# Swapping side chains in a nanobody against an HTH DNA binding domain protein

The target is an HTH DNA binding domain protein from unclassified Caudoviricetes.

Target sequence: MSKQTEIDKLKRRIETLVYENKFLKRENDRLVKKNERMRKKEEQRMKKAEEEEKKELAYFIKQQRTSLDLTRAELARSIGVSSSRLLNYEKGEGRLEGMKEVSEKINDFRKGKNKR

Starting nanobody, numbered sequentially along the chain: QVQLVESGGGLVQAGGSLRLSCAVSGRTSDLKAYGWFRQAPGKEREFVAGIVTSYDLEYVADSAKGRFTISRDNAKNSVYLQMDSLKPEDTALYYCAASEKSRFSGIADPSEYNYWGQGTQVTVSS

Every structure and outcome here is a computed prediction, and none comes from a lab measurement.

## Variant 1: E58W

With E58W, the complex is predicted to form about as readily as before. The starting nanobody, our first parent, has no reliable placement on the target. In the variant, the large ring of W58, in the CDR2 loop, rests against target N107 and R110, with a backbone hydrogen bond to the latter. These plausible contacts bring no clear gain, so the swap is dropped.

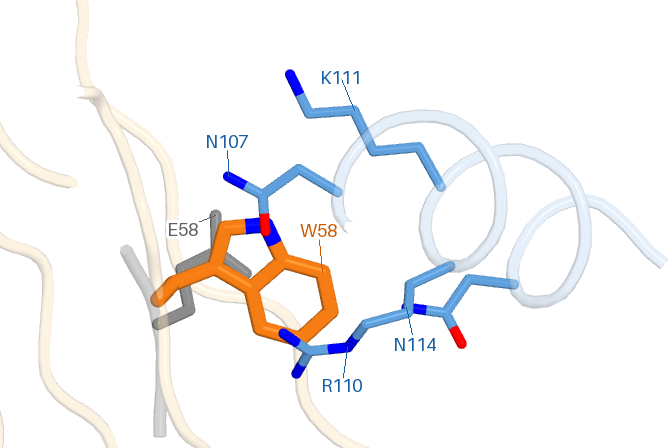
E58W near target N107, R110, K111 and N114, with the old side chain gray, the new one orange and target residues blue. Here and below, any dashes link polar atoms that lie close in one sampled model; some don't hold up in repeat predictions, and the text doesn't count them.

## Variant 2: Y55R

For this binder, Y55R is predicted to be neutral for binding. An aromatic CDR2 residue gives way to a flexible, positively charged one, but neither version settles into a dependable pose. There are no contacts to compare, and the parent stays.

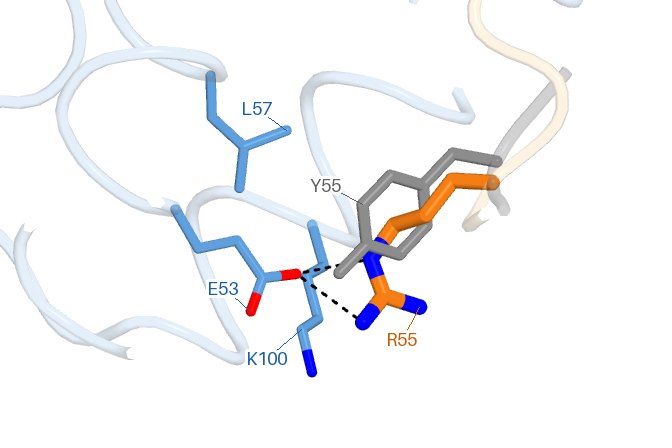
Y55R beside target E53, L57 and K100.

## Variant 3: D56E+F104R+S105T

The D56E+F104R+S105T variant looks like a step backward in the prediction. It lengthens an acid in CDR2 and brings a positive charge and a branched side chain into CDR3. Both parent and variant dock uncertainly, so contacts cannot explain the decline. None of the swaps is kept.

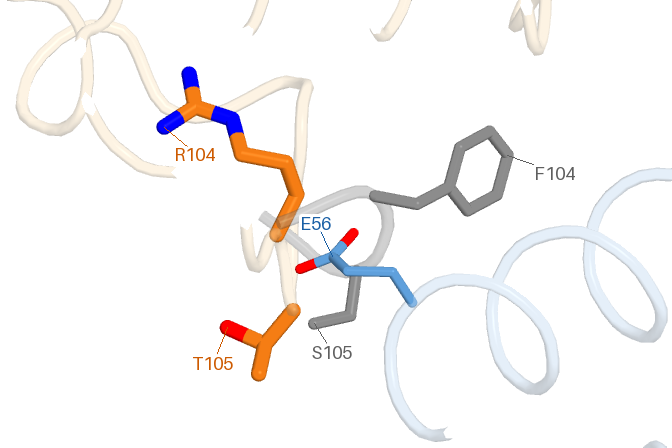
F104R and S105T near target E56, with the old binder laid onto the new pose.

## Variant 4: S54K

S54K gives a binder predicted to hold the target more tightly than the parent does. A defined pose now appears, with K54 of CDR2 forming a salt bridge to E53 on a target helix. Lysine has the reach and positive charge that serine lacks, and this pairing probably helps locate the loop. The variant becomes the parent.

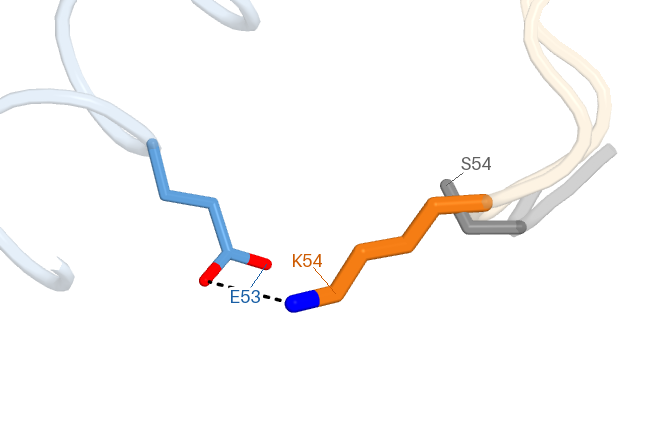
S54K beside target E53.

## Variant 5: Y55T+D56R+L57V

Following Y55T+D56R+L57V, predicted binding is sharply reduced. In the parent, Y55 hydrogen-bonds to target E53 and K100 and lies against both, as well as target L57. Binder D56 makes a backbone hydrogen bond with target N107, while binder L57 nestles against target L57 and F60.

The variant has no trustworthy pose and is discarded. Shorter side chains may leave the hydrophobic patch poorly covered, although the charge reversal at 56 could also be responsible.

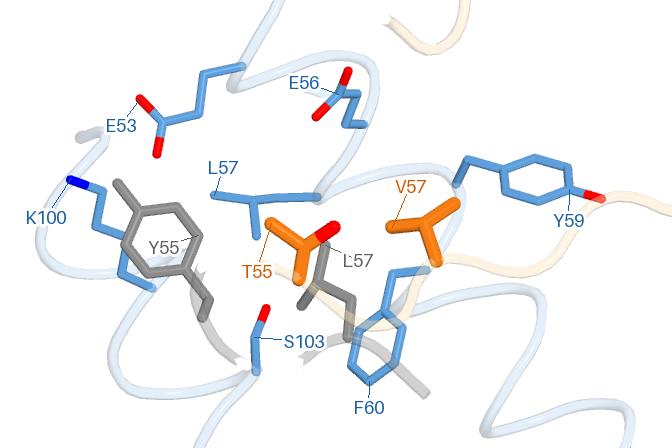
Y55T and L57V among target residues including E53, L57, F60 and K100.

## Variant 6: Y55R+E58D+R103Y

If the binder takes Y55R+E58D+R103Y, the complex is expected to form less readily. The parent's E58 forms salt bridges with target R110 and K111, whereas its R103 only grazes target E56. The variant's placement is uncertain. Losing the ring at 55 or shortening the acid at 58 could be costly, but the effects cannot be separated. The parent is unchanged.

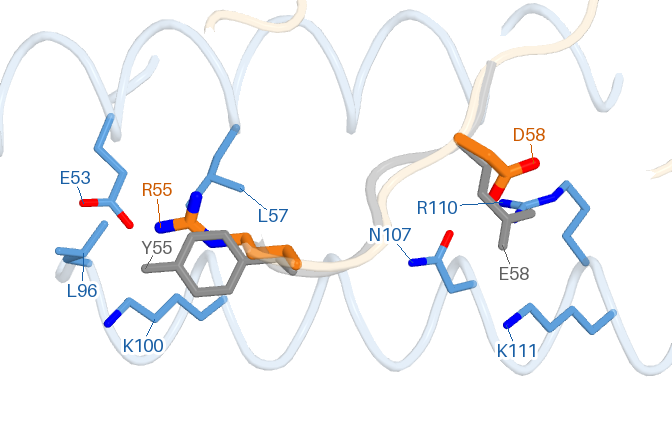
Y55R and E58D near target E53, L57, K100, R110 and K111, with the variant laid onto the parent's pose.

## Variant 7: S102R+F104W+S105E

Honestly, S102R+F104W+S105E looks like a wash in the prediction. Binder R102 gains a salt bridge to target E56, which serine only brushed. Where F104 lay against target Y59, F60 and Q63, W104 meets target K55, E56 and Y59. However, the hydrogen bonds from binder positions 104 and 105 to target E56 disappear, and CDR2 contacts shift. Gains and losses may cancel, and the parent stays.

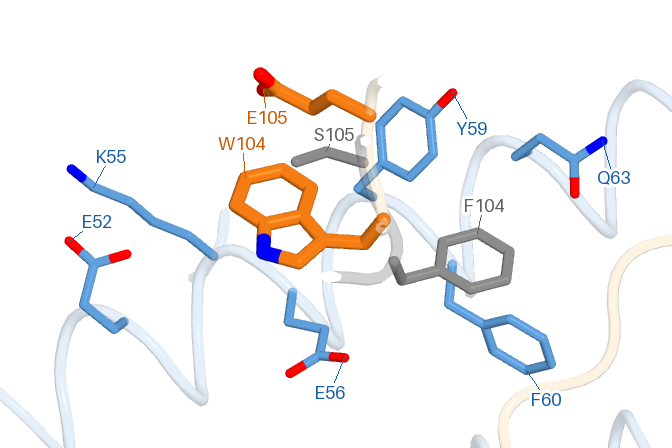
F104W and S105E with target K55, E56, Y59, F60 and Q63.

## Variant 8: Y59A

Y59A yields a binder predicted to be about as tight as the parent. The binder's Y59 leans on target Q63, while alanine makes no lasting contact. Removing a whole ring at no evident cost suggests that it contributes little in this parent. The swap is not carried forward.

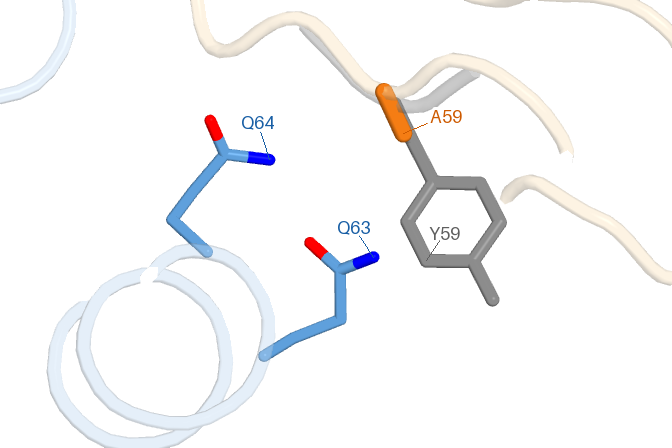
Binder Y59A near target Q63 and Q64.

## Variant 9: S102D

After S102D, predicted binding is essentially unaltered. Binder S102 only skims target E56, and aspartate has no persistent partner. An added acid might be repelled by that glutamate, but this position seems too peripheral for it to matter. Serine stays.

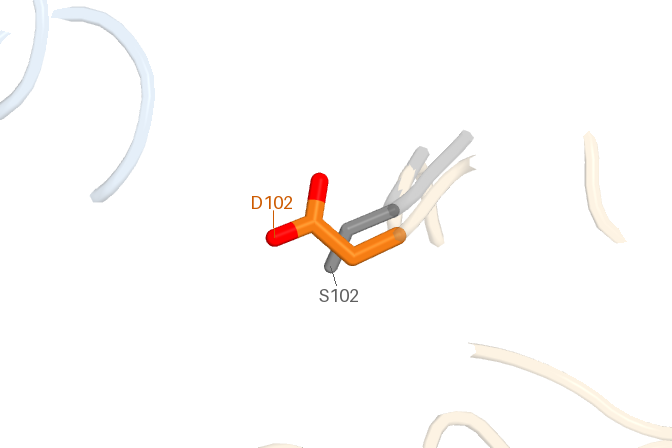
S102D, with no target residue close enough to be drawn.

## Variant 10: F104S

With F104S, the complex is predicted to form more readily. Serine gives up the ring's contacts with target F60 and Q63, but still touches target Y59 and keeps the backbone hydrogen bond to target E56. Its hydroxyl adds a further hydrogen bond to that glutamate, which may suit this spot better than bulk does.

Elsewhere, binder Y59 now reaches target F60, while hydrogen bonds from binder Y55 to target K100 and from the binder S105 backbone contact with target E56 are lost. This variant is the new parent.

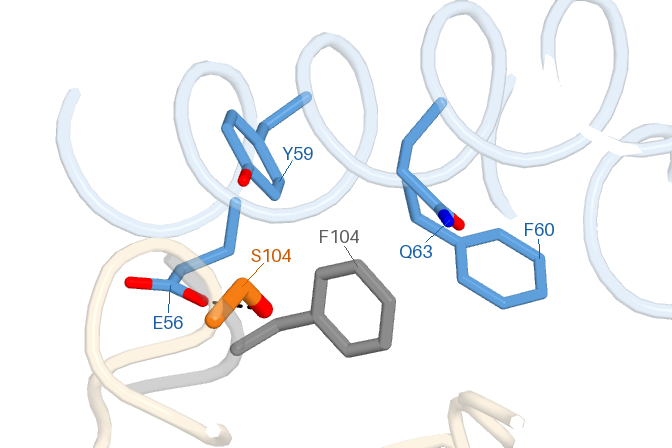
F104S with target E56, Y59, F60 and Q63.

## Variant 11: D56S+E58K+Y59F

For this binder, D56S+E58K+Y59F is predicted to hinder binding. S56 preserves the backbone hydrogen bond to target N107, and F59 keeps the tyrosine's contacts. K58, however, loses the salt bridges to target R110 and K111 and the packing against target N107. Placing lysine near those positive residues is a likely cause, though it is not tested alone. The swaps are dropped.

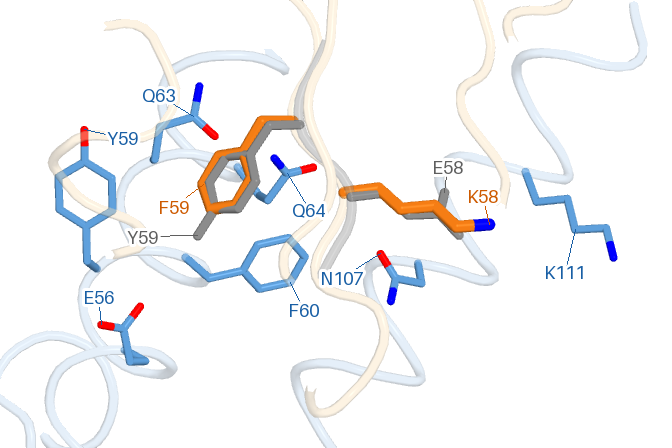
Y59F and E58K with target Y59, F60, Q63, Q64, N107 and K111.

## Variant 12: Y55L+D56N+E58L

The Y55L+D56N+E58L variant looks like an improvement in the prediction. L55 stays against target E53 and L57, without tyrosine's hydrogen bond. N56 keeps the backbone bond to target N107 and adds a hydrogen bond to target E104: an amide can donate to a carboxylate that aspartate would tend to repel.

L58 retains contact with target Q64 and N107 but gives up the salt bridges, so these appear dispensable. Binder L57 also slips off target L57. No single swap can take the credit, and all pass into the new parent.

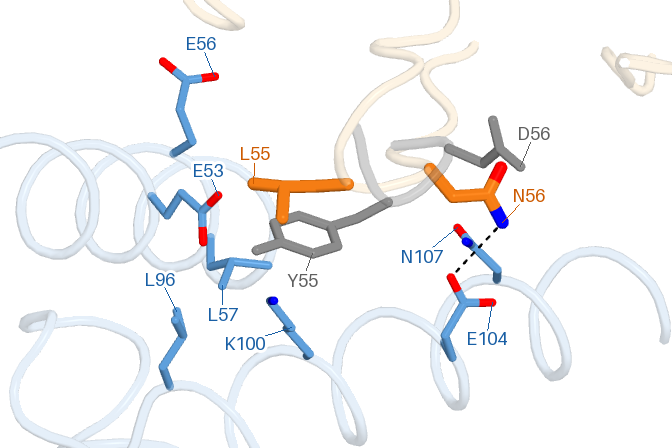
Y55L and D56N with target E53, L57, K100, E104 and N107.

## Variant 13: L55R

L55R produces a binder predicted to be far looser than the parent. Leucine sits against target E53 and L57, and with arginine the pose becomes unreliable. Although target E53 offers an opposite charge, this site seems to prefer nonpolar packing, and nearby target K100 may repel arginine. Its neutral showing in variant 2 probably reflects a parent with no settled interface to lose. Leucine stays.

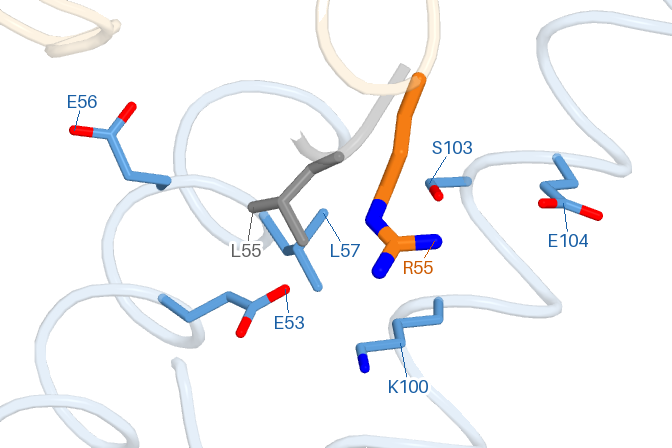
L55R among target E53, E56, L57, K100, S103 and E104.

## Variant 14: L57I+L58R+S102N

Following L57I+L58R+S102N, predicted binding falls steeply. The parent's L57 fits against target E56 and F60, and its L58 against target N107, but the variant cannot be placed with confidence. Isoleucine branches nearer the backbone and may fit poorly, while arginine brings positive charge toward target R110 and K111. Position 102, tolerant so far, is a less likely culprit. The parent is retained.

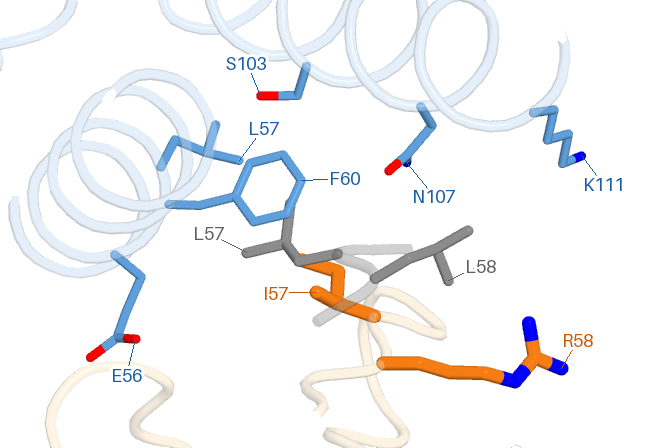
L57I and L58R with target E56, L57, F60, N107 and K111.

## Variant 15: T53W+A108G+D109E

If the binder takes T53W+A108G+D109E, the complex is expected to form more readily. None of these positions touches the target consistently, before or after, so their contacts do not explain the gain. An effect on the shapes of CDR2 and CDR3 is possible, but only a guess. The swaps are carried forward together.

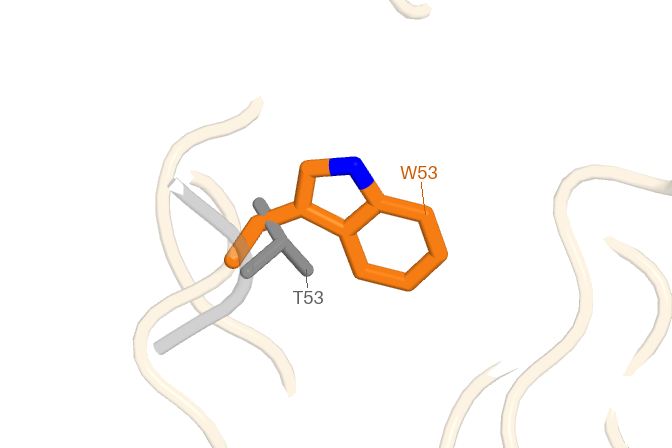
T53W, with no target residue near enough to be shown.

## Variant 16: L55I+L57I+S104V

For this binder, L55I+L57I+S104V is predicted to hinder binding severely. In the parent, L55 touches target E53, L57 and K100, binder L57 touches target E56 and F60, and binder S104 hydrogen-bonds to target E56. The variant has no convincing pose. Each new side chain branches at its first carbon, which may disturb packing or loop shape, and valine also lacks serine's hydroxyl. The set is discarded.

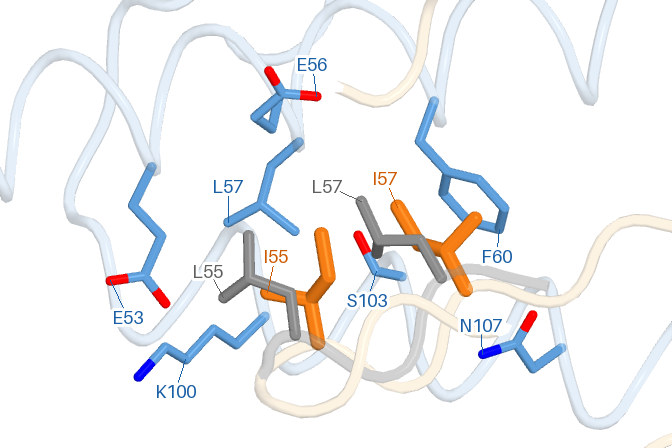
L55I and L57I with target E53, E56, L57, F60 and K100.

## Variant 17: N56V

N56V looks like a step backward in the prediction. Valine keeps the backbone hydrogen bond to target N107 but cannot replace asparagine's bond to target E104. The losses spread: binder K54 loses its salt bridge to target E53, binder L55 leaves target L57, and framework F68 loses its backbone bond to target N114. Asparagine may therefore help align the wider interface, and it stays.

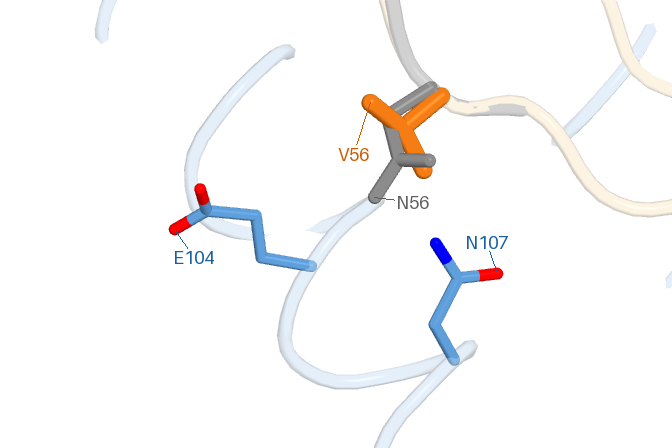
N56V beside target E104 and N107.

## Variant 18: S104F

S104F gives a binder predicted to be looser than the parent. The restored phenylalanine still touches target Y59, but the side-chain and backbone hydrogen bonds to target E56 vanish. Framework K65 also ends up near the like charge of target R110. The result agrees with variant 10 in a different background, and serine is kept.

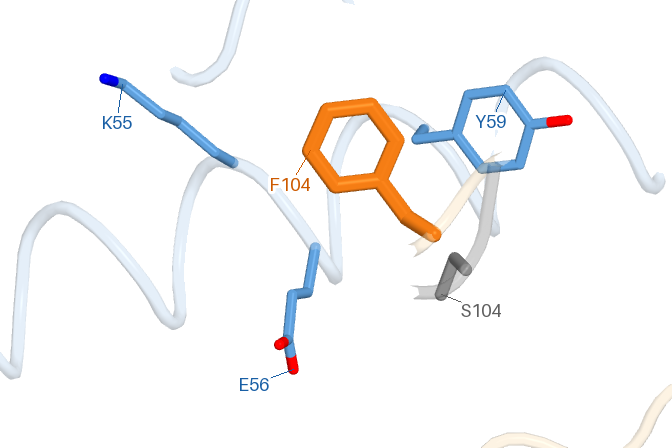
S104F with target K55, E56 and Y59.

## The resulting design

The best design overall is variant 15, which carries T53W+S54K+Y55L+D56N+E58L+F104S+A108G+D109E. It is predicted to bind far better than the start, though its modelled interface is only moderately certain.

Final sequence: QVQLVESGGGLVQAGGSLRLSCAVSGRTSDLKAYGWFRQAPGKEREFVAGIVWKLNLLYVADSAKGRFTISRDNAKNSVYLQMDSLKPEDTALYYCAASEKSRSSGIGEPSEYNYWGQGTQVTVSS

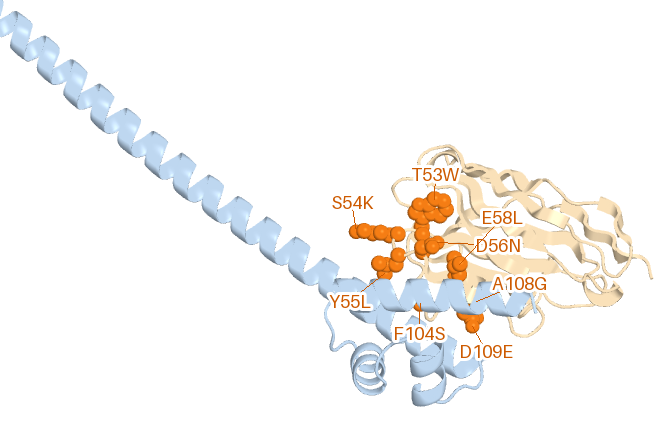
The whole final complex, with the target pale blue, the binder pale orange and side chains that differ from the start as orange spheres.

## What this target wants from a binder

The predictions favor a binder that lays CDR2 across the target's helices, supported by CDR3 and by framework hydrogen bonds to target S67 and N114. The target's acids call for complementary partners: lysine at binder position 54 for E53, asparagine at 56 for E104, and serine at 104 for E56. Single swaps support each choice.

For packing, the predictions favor leucine at binder position 55 against target L57, at 57 against target F60, and at 58 against target N107, although the evidence for the last two comes only from combined swaps. Binder positions 59 and 102 seem more forgiving.

The clearest things to avoid are arginine at 55, valine at 56 and phenylalanine at 104. Positive charge at 58, and threonine, valine or isoleucine where tried at 55 and 57, also accompany weaker predicted binding, though always alongside other swaps. At these packing positions, shape appears to matter as well as hydrophobicity.